Engineer: The starting design is a 73-residue minibinder against a DUF222 domain-containing protein from Acidimicrobiia.

Target: MTSYEDLIAAAEHDYARGEFKRAHITFGEALACGGPANYCRRMRGICSRRVGEQRLQKAIDHPDHPAAFLNQAAKWLAKSEANLEAALEDASDGERGQIRLEQARTEETIARFVKMSGGDPERRLAAARSHRQEGLEPLPQP

Starting design: MSKKDELDSLGKVLIDYVSDLDPDDEDNPIDEEDRKFILSAAKILKENIELTSLEPELMKAIDEFDDYLDKNR

This is the structural model for those sequences.
Amino acid sequence: MTSYEDLIAAAEHDYARGEFKRAHITFGEALACGGPANYCRRMRGICSRRVGEQRLQKAIDHPDHPAAFLNQAAKWLAKSEANLEAALEDASDGERGQIRLEQARTEETIARFVKMSGGDPERRLAAARSHRQEGLEPLPQP
Amino acid sequence: MSKKDELDSLGKVLIDYVSDLDPDDEDNPIDEEDRKFILSAAKILKENIELTSLEPELMKAIDEFDDYLDKNR
Repeated sequence: MTSYEDLIAAAEHDYARGEFKRAHITFGEALACGGPANYCRRMRGICSRRVGEQRLQKAIDHPDHPAAFLNQAAKWLAKSEANLEAALEDASDGERGQIRLEQARTEETIARFVKMSGGDPERRLAAARSHRQEGLEPLPQP
Repeated sequence: MSKKDELDSLGKVLIDYVSDLDPDDEDNPIDEEDRKFILSAAKILKENIELTSLEPELMKAIDEFDDYLDKNR
């Protein structure tokens, strides 16, 4: 019998070891078992960004044939965007800032992807700066 | 760049890409563009296997990819 608490502990262990794809999957299982939605989604967003980063590094490591790894990076970075946006919708006041800072990190990683793909990264870098500013702003008190 | 170097470069990509595939990960299937690329690379590498320095690793990775496709049709 596996509770969402056990699944979260396993996912956090995998995350600490750099096994980000496994962690991403296991946080998804915890979410399906009723785990805290904004935490699991925030962590899935972080994990999928880290997988995307690993795929970008593989593209760098294989400069003659980077396209398949760039395709994978794009897929995982899109998962990061979706998970962090979903986490933001459910966030408490105390969690919102953390999620915005992670959105900024994902935009910065997407900017790297765009630059490696021959595009102009400035739109994504501007979005990252906007998220960082929003993540540092105090929330209104009720 | 020699033909051997080009084949070894392509082979290292195939090996590294296949190492990331998990047939039990139903949420993250291989996309069609990547599947076509790896199949094409495998064909080229098999047709030129005697020119590479990676033959045992390549044949293992190609077999693993074939097994992945059988499980994830």

How does it sit?

Analyst: Its first helix lies along the target's H62, H65 and F69, with binder D16 and D20 pairing with target K58 and D20 also with R55. The following loop reaches the target's K75, W76 and K79, and the second helix meets A68 and N71. All structures and outcomes here are computed, not measured.

Engineer: Take the binder's K to D at position 12, Y to T at 17 and D to E at 22. Y17 rests against the target's A68, F69 and Q72; K12 grazes H62, and D22 grazes K21. Would predicted binding change?

Analyst: Yes, it is far weaker, with no reliable placement. Losing the tyrosine ring may matter, though the swaps aren't separated.

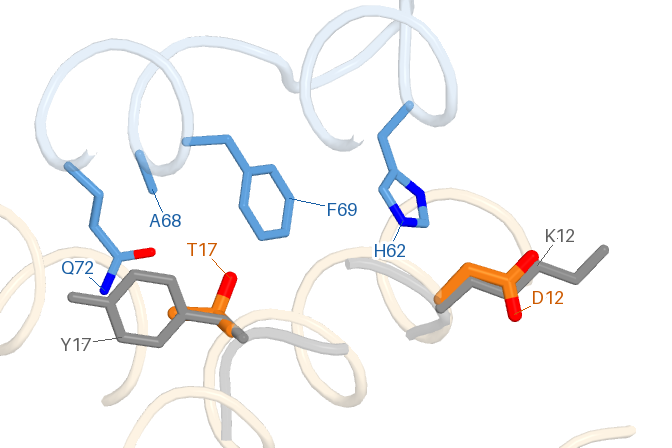
Y to T at 17 and K to D at 12, overlaid on the earlier pose near H62, A68, F69 and Q72, with old side chains gray, new ones orange and target residues blue. Throughout, dashed lines are the polar contacts of just the one model drawn; the description keeps to bonds found in a majority of the models.

Engineer: Do K to H at position 12, D to N at 20 and N to R at 28 reduce predicted affinity? K12 skims target H62, D20 pairs with R55 and K58, and N28 meets W76 and K79.

Analyst: Yes, sharply, and the pose becomes uncertain. Removing an acid and adding arginine probably suits this basic surface poorly.

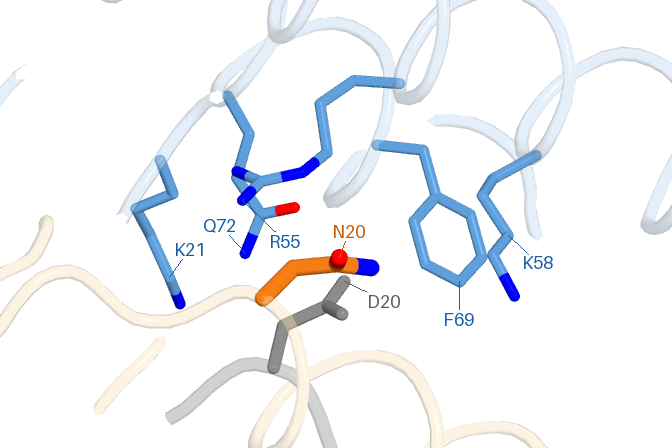
D to N at 20, near target K21, R55 and K58.

Engineer: Are V to A at position 13, D to Y at 31 and M to K at 59 a predicted improvement? V13 touches target H62, H65 and F69, D31 brushes N71, and M59 has no steady partner.

Analyst: Yes, and this becomes the running best. A13 keeps the histidines but leaves F69, Y31 lies against N71 and K75, and K59 stays clear of the target. The ring's added surface or alanine's smaller bulk could be responsible.

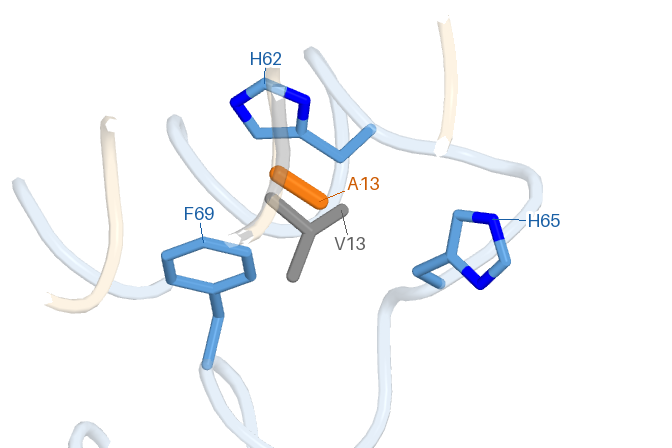
V to A at 13, beside target H62, H65 and F69.

Engineer: N28 now only brushes the target's Q72, K75 and W76. Does N to D at position 28 make a weaker predicted binder?

Analyst: Stronger, in fact, so it carries forward. D28 forms salt bridges with target K21 and K75 and rests on W76, while binder D16 gains a backbone hydrogen bond to K58. The shape hardly changes, so charge is the likely cause.

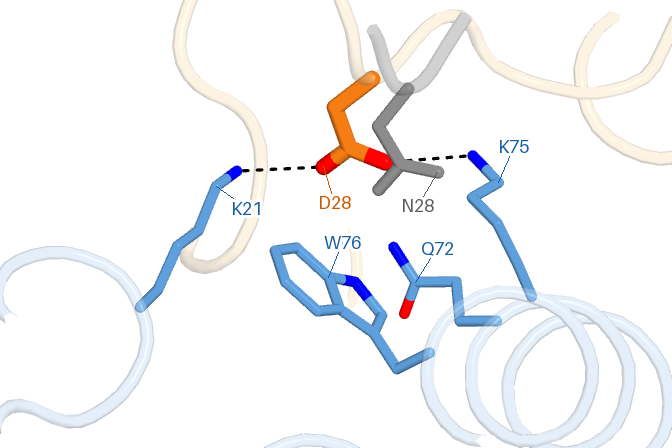
N to D at 28, among target K21, Q72, K75 and W76.

Engineer: Before I order I to H at position 30, Y to V at 31 and D to S at 34, do they hurt predicted binding? I30 grazes target K75, Y31 covers N71 and K75, and D34 touches A68 and hydrogen-bonds to N71.

Analyst: Yes, badly; no clear binding mode emerges. Shortening both 31 and 34 may loosen the hold around N71.

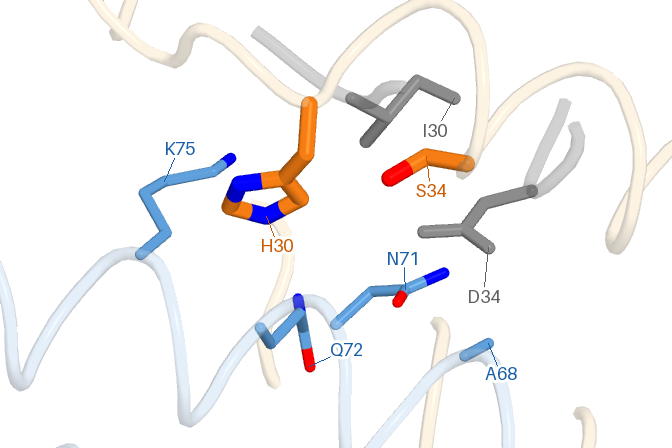
D to S at 34 and I to H at 30, overlaid on the earlier pose near target A68, N71 and K75.

Engineer: Would A to T at position 13, D to Q at 20 and D to W at 28 shift predicted binding? A13 meets the target's histidines, D20 pairs with R55 and K58, and D28 with K21 and K75.

Analyst: Yes, it is much weaker, without a dependable pose. Neutral replacements cannot form those salt bridges, a plausible reason.

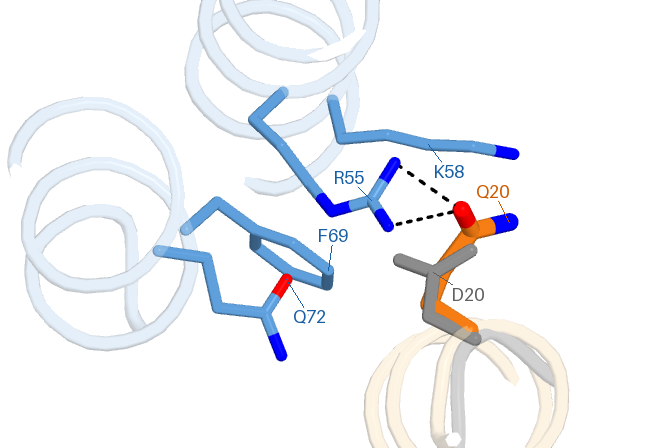
D to Q at 20, near target R55 and K58.

Engineer: Do A to S at position 13, E to Y at 33 and D to L at 34 lower expected affinity? A13 touches target H62 and H65, and both acids hydrogen-bond to N71.

Analyst: Yes, greatly, leaving the placement unresolved. Leucine's side chain cannot hydrogen-bond, and the lost negative charge may also count.

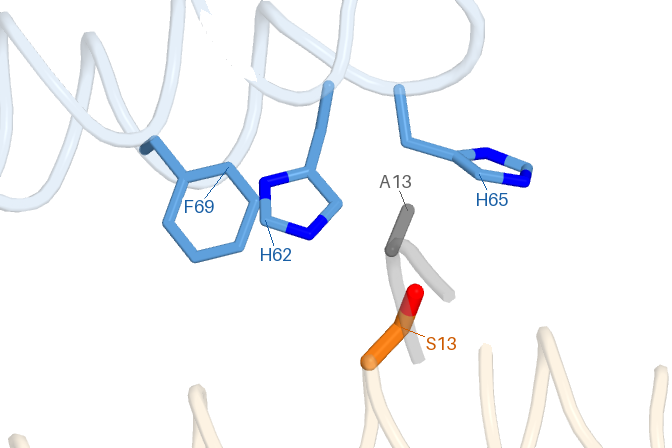
A to S at 13, beside target H62, H65 and F69.

Engineer: Are Y to T at position 17, D to W at 34 and F to Q at 37 predicted to beat the running best? Y17 contacts target A68, F69 and Q72, D34 meets A68 and N71, and F37 leans on H65.

Analyst: No, a large step backward, with no settled pose. Aromatic packing is probably lost, and tryptophan may crowd A68.

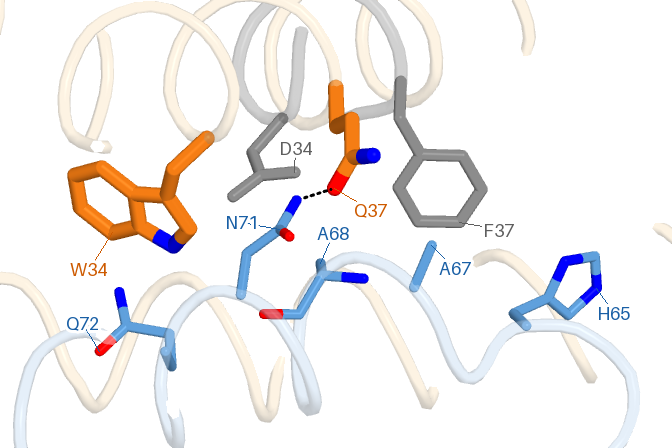
D to W at 34 and F to Q at 37, near target H65, A68 and N71.

Engineer: Do M to K at position 1, D to E at 5 and E to K at 26 weaken predicted binding? M1 skims target D64; the others lack steady contacts.

Analyst: They strengthen it, giving a new running best. K1 forms a salt bridge with D64, though binder D20 loses its backbone bond to target K21. E5 and K26 stay unengaged, so the bridge is a plausible but unisolated explanation.

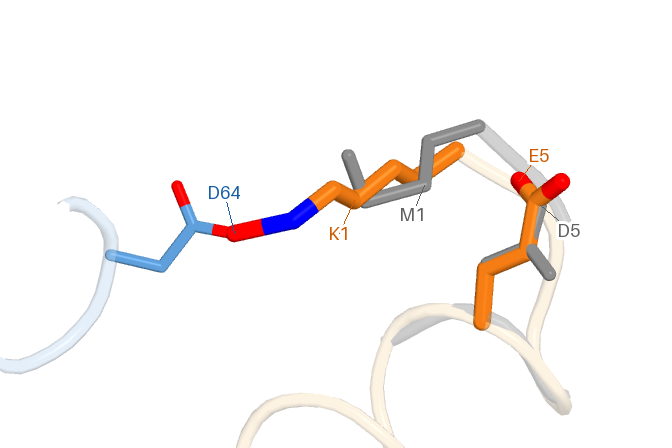
M to K at 1 and D to E at 5, with target D64.

Engineer: Would ordering K to M at position 1, A to V at 13 and Y to D at 31 cost predicted binding? K1 pairs with target D64, A13 meets the histidines, and Y31 covers N71 and K75.

Analyst: Yes, it suffers. V13 regains F69, but the D64 bridge goes, D31 makes only glancing contacts, and binder E33 loses its bond to N71. Those losses probably outweigh the gain.

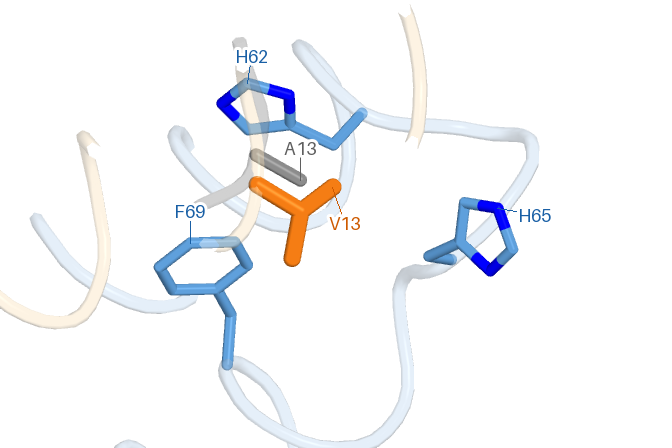
A to V at 13, against target H62, H65 and F69.

Engineer: E33 hydrogen-bonds to the target's N71. Would E to R at position 33 alter predicted binding?

Analyst: Yes, it is far weaker. R33 still bonds to N71, so the contacts don't explain it. Reversing the charge near a lysine-rich surface may.

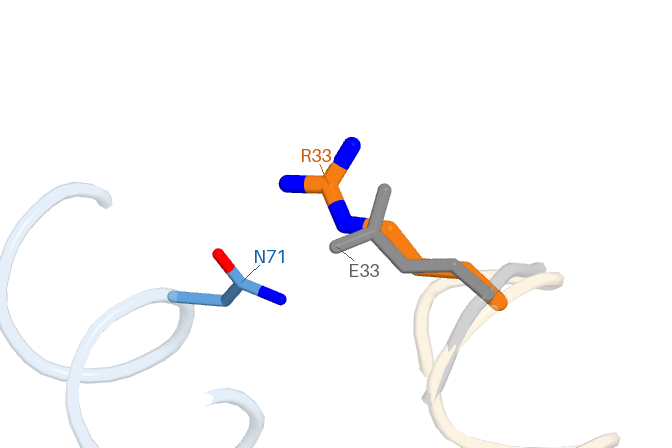
E to R at 33, beside target N71.

Engineer: Do Y to D at position 17, D to E at 22 and E to A at 33 reduce modelled affinity? Y17 lies on target A68, F69 and Q72, D22 brushes K21, and E33 bonds to N71.

Analyst: Yes, steeply, and the docking is uncertain. Aspartate probably fits the nonpolar A68 and F69 poorly, and alanine cannot keep the side-chain bond.

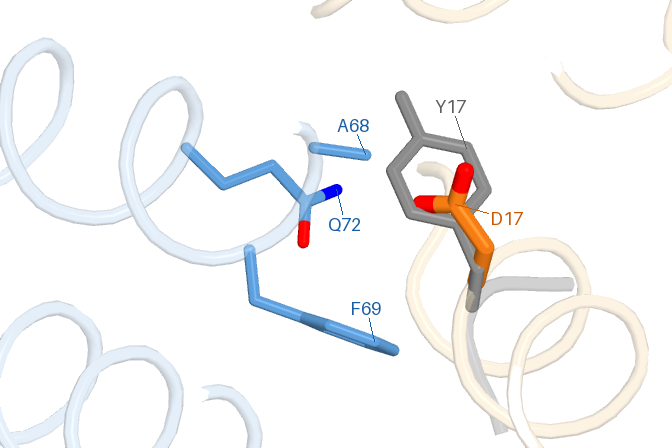
Y to D at 17, overlaid on the earlier pose near target A68, F69 and Q72.

Engineer: Are L to A at position 10, D to K at 27 and Y to M at 31 an expected improvement? L10 touches target H65, D27 grazes K79, and Y31 covers N71 and K75.

Analyst: No, a major setback. A10 keeps H65, but binder F37 loses it; M31 retains only N71, and K27 finds no partner. Thinner packing and added positive charge may both contribute.

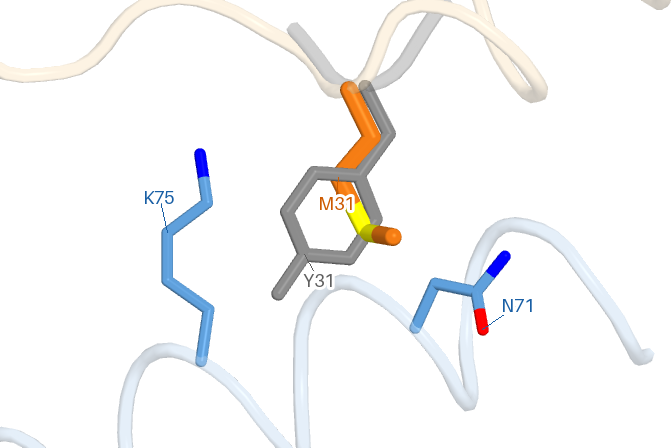
Y to M at 31, near target N71 and K75.

Engineer: Does tyrosine in place of S at position 9, D at 16 and D at 22 make a weaker predicted binder? S9 hydrogen-bonds to target D64, D16 engages K58, H62 and F69, and D22 skims K21.

Analyst: Yes, much weaker, with no trustworthy pose. The rings may crowd the interface, and Y16 cannot form a salt bridge with K58.

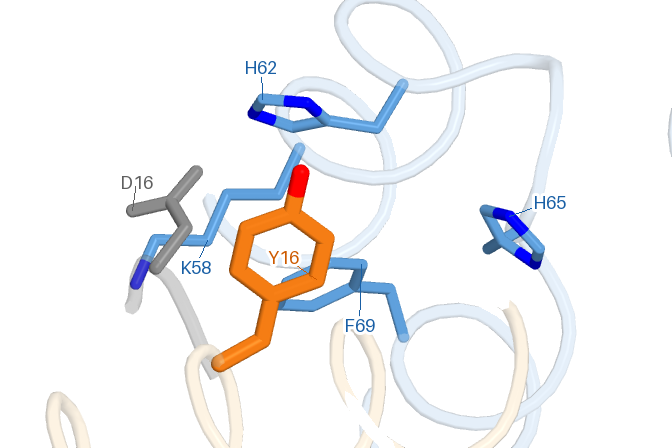
D to Y at 16, among target K58, H62, H65 and F69.

Engineer: Before I order L to V at position 10 and D to E at both 20 and 28, is predicted binding hurt? L10 touches target H65, D20 pairs with R55 and K58, and D28 with K21 and K75.

Analyst: Yes, severely. V10 and E20 keep those partners, but E28 loses steady contact, and binder D16 loses its backbone bond to K58. Position 28 may need the shorter acid.

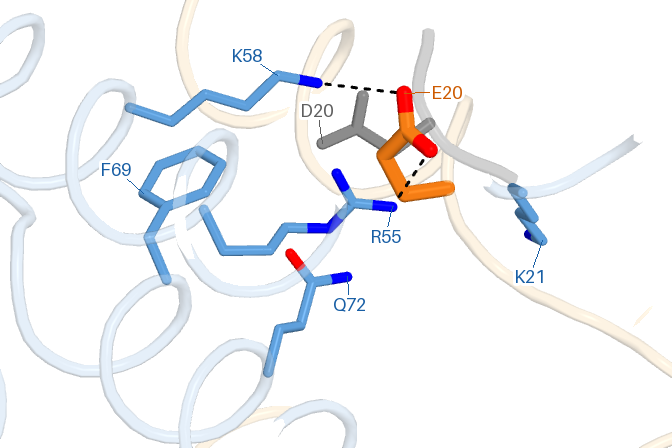
D to E at 20, near target K21, R55 and K58.

Engineer: Would A to V at position 13, I to M at 30 and K to I at 59 change predicted binding? Only A13 has steady contacts, with target H62 and H65.

Analyst: Yes, it is weaker. V13 adds F69, M30 brushes K75 and I59 stays unengaged, while binder E33 loses N71. Valine's bulk might shift the binder, but that isn't isolated.

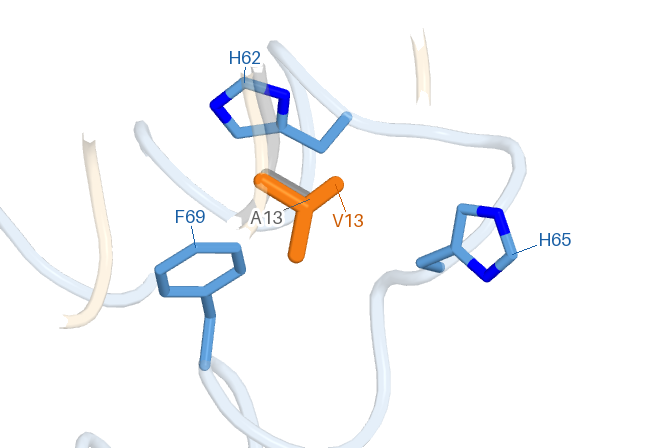
A to V at 13, near target H62, H65 and F69.

Engineer: D28 pairs with the target's K21 and K75 and touches W76. Does D to N at position 28 reduce predicted affinity?

Analyst: Yes, it does. N28 hydrogen-bonds to K79 and, through a backbone bond, to K75, but both salt bridges vanish. Neutral bonds apparently cannot replace them.

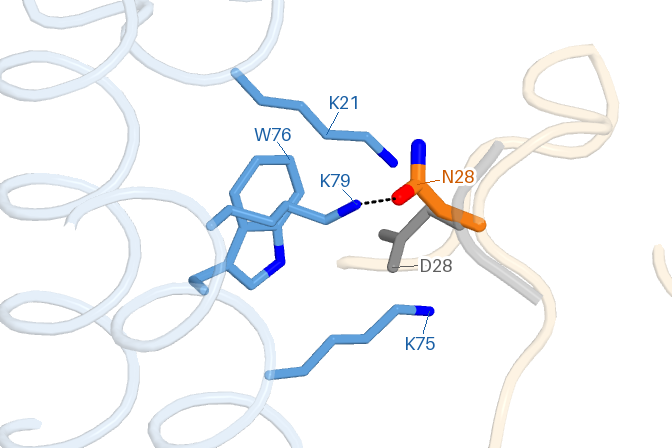
D to N at 28, among target K21, K75, W76 and K79.

Engineer: Which design comes out best overall?

Analyst: The one adding K1, E5, A13, K26, D28, Y31 and K59 to the start. It is predicted to bind far better, with a confidently modelled interface.

Final design: KSKKEELDSLGKALIDYVSDLDPDDKDDPIYEEDRKFILSAAKILKENIELTSLEPELKKAIDEFDDYLDKNR

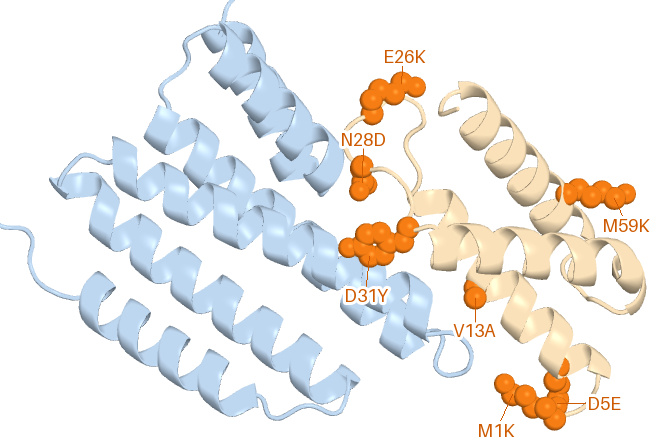
The final complex, target pale blue and binder pale orange, with changed side chains as orange spheres.

Engineer: What does this target want from a binder?

Analyst: The predictions favor acids facing its basic residues: binder D16 and D20 at K58 and R55, D28 at K21 and K75, and E33 and D34 by N71. They also favor aromatic Y17 at A68 and F69, Y31 at N71 and K75, L10 and F37 at H65, small A13 by the histidines, and K1 and S9 at D64. Only positions 28 and 33 are tested alone, so the rest is less certain. The predictions argue against neutralizing or reversing those acids, lengthening D28 or removing the tyrosine rings.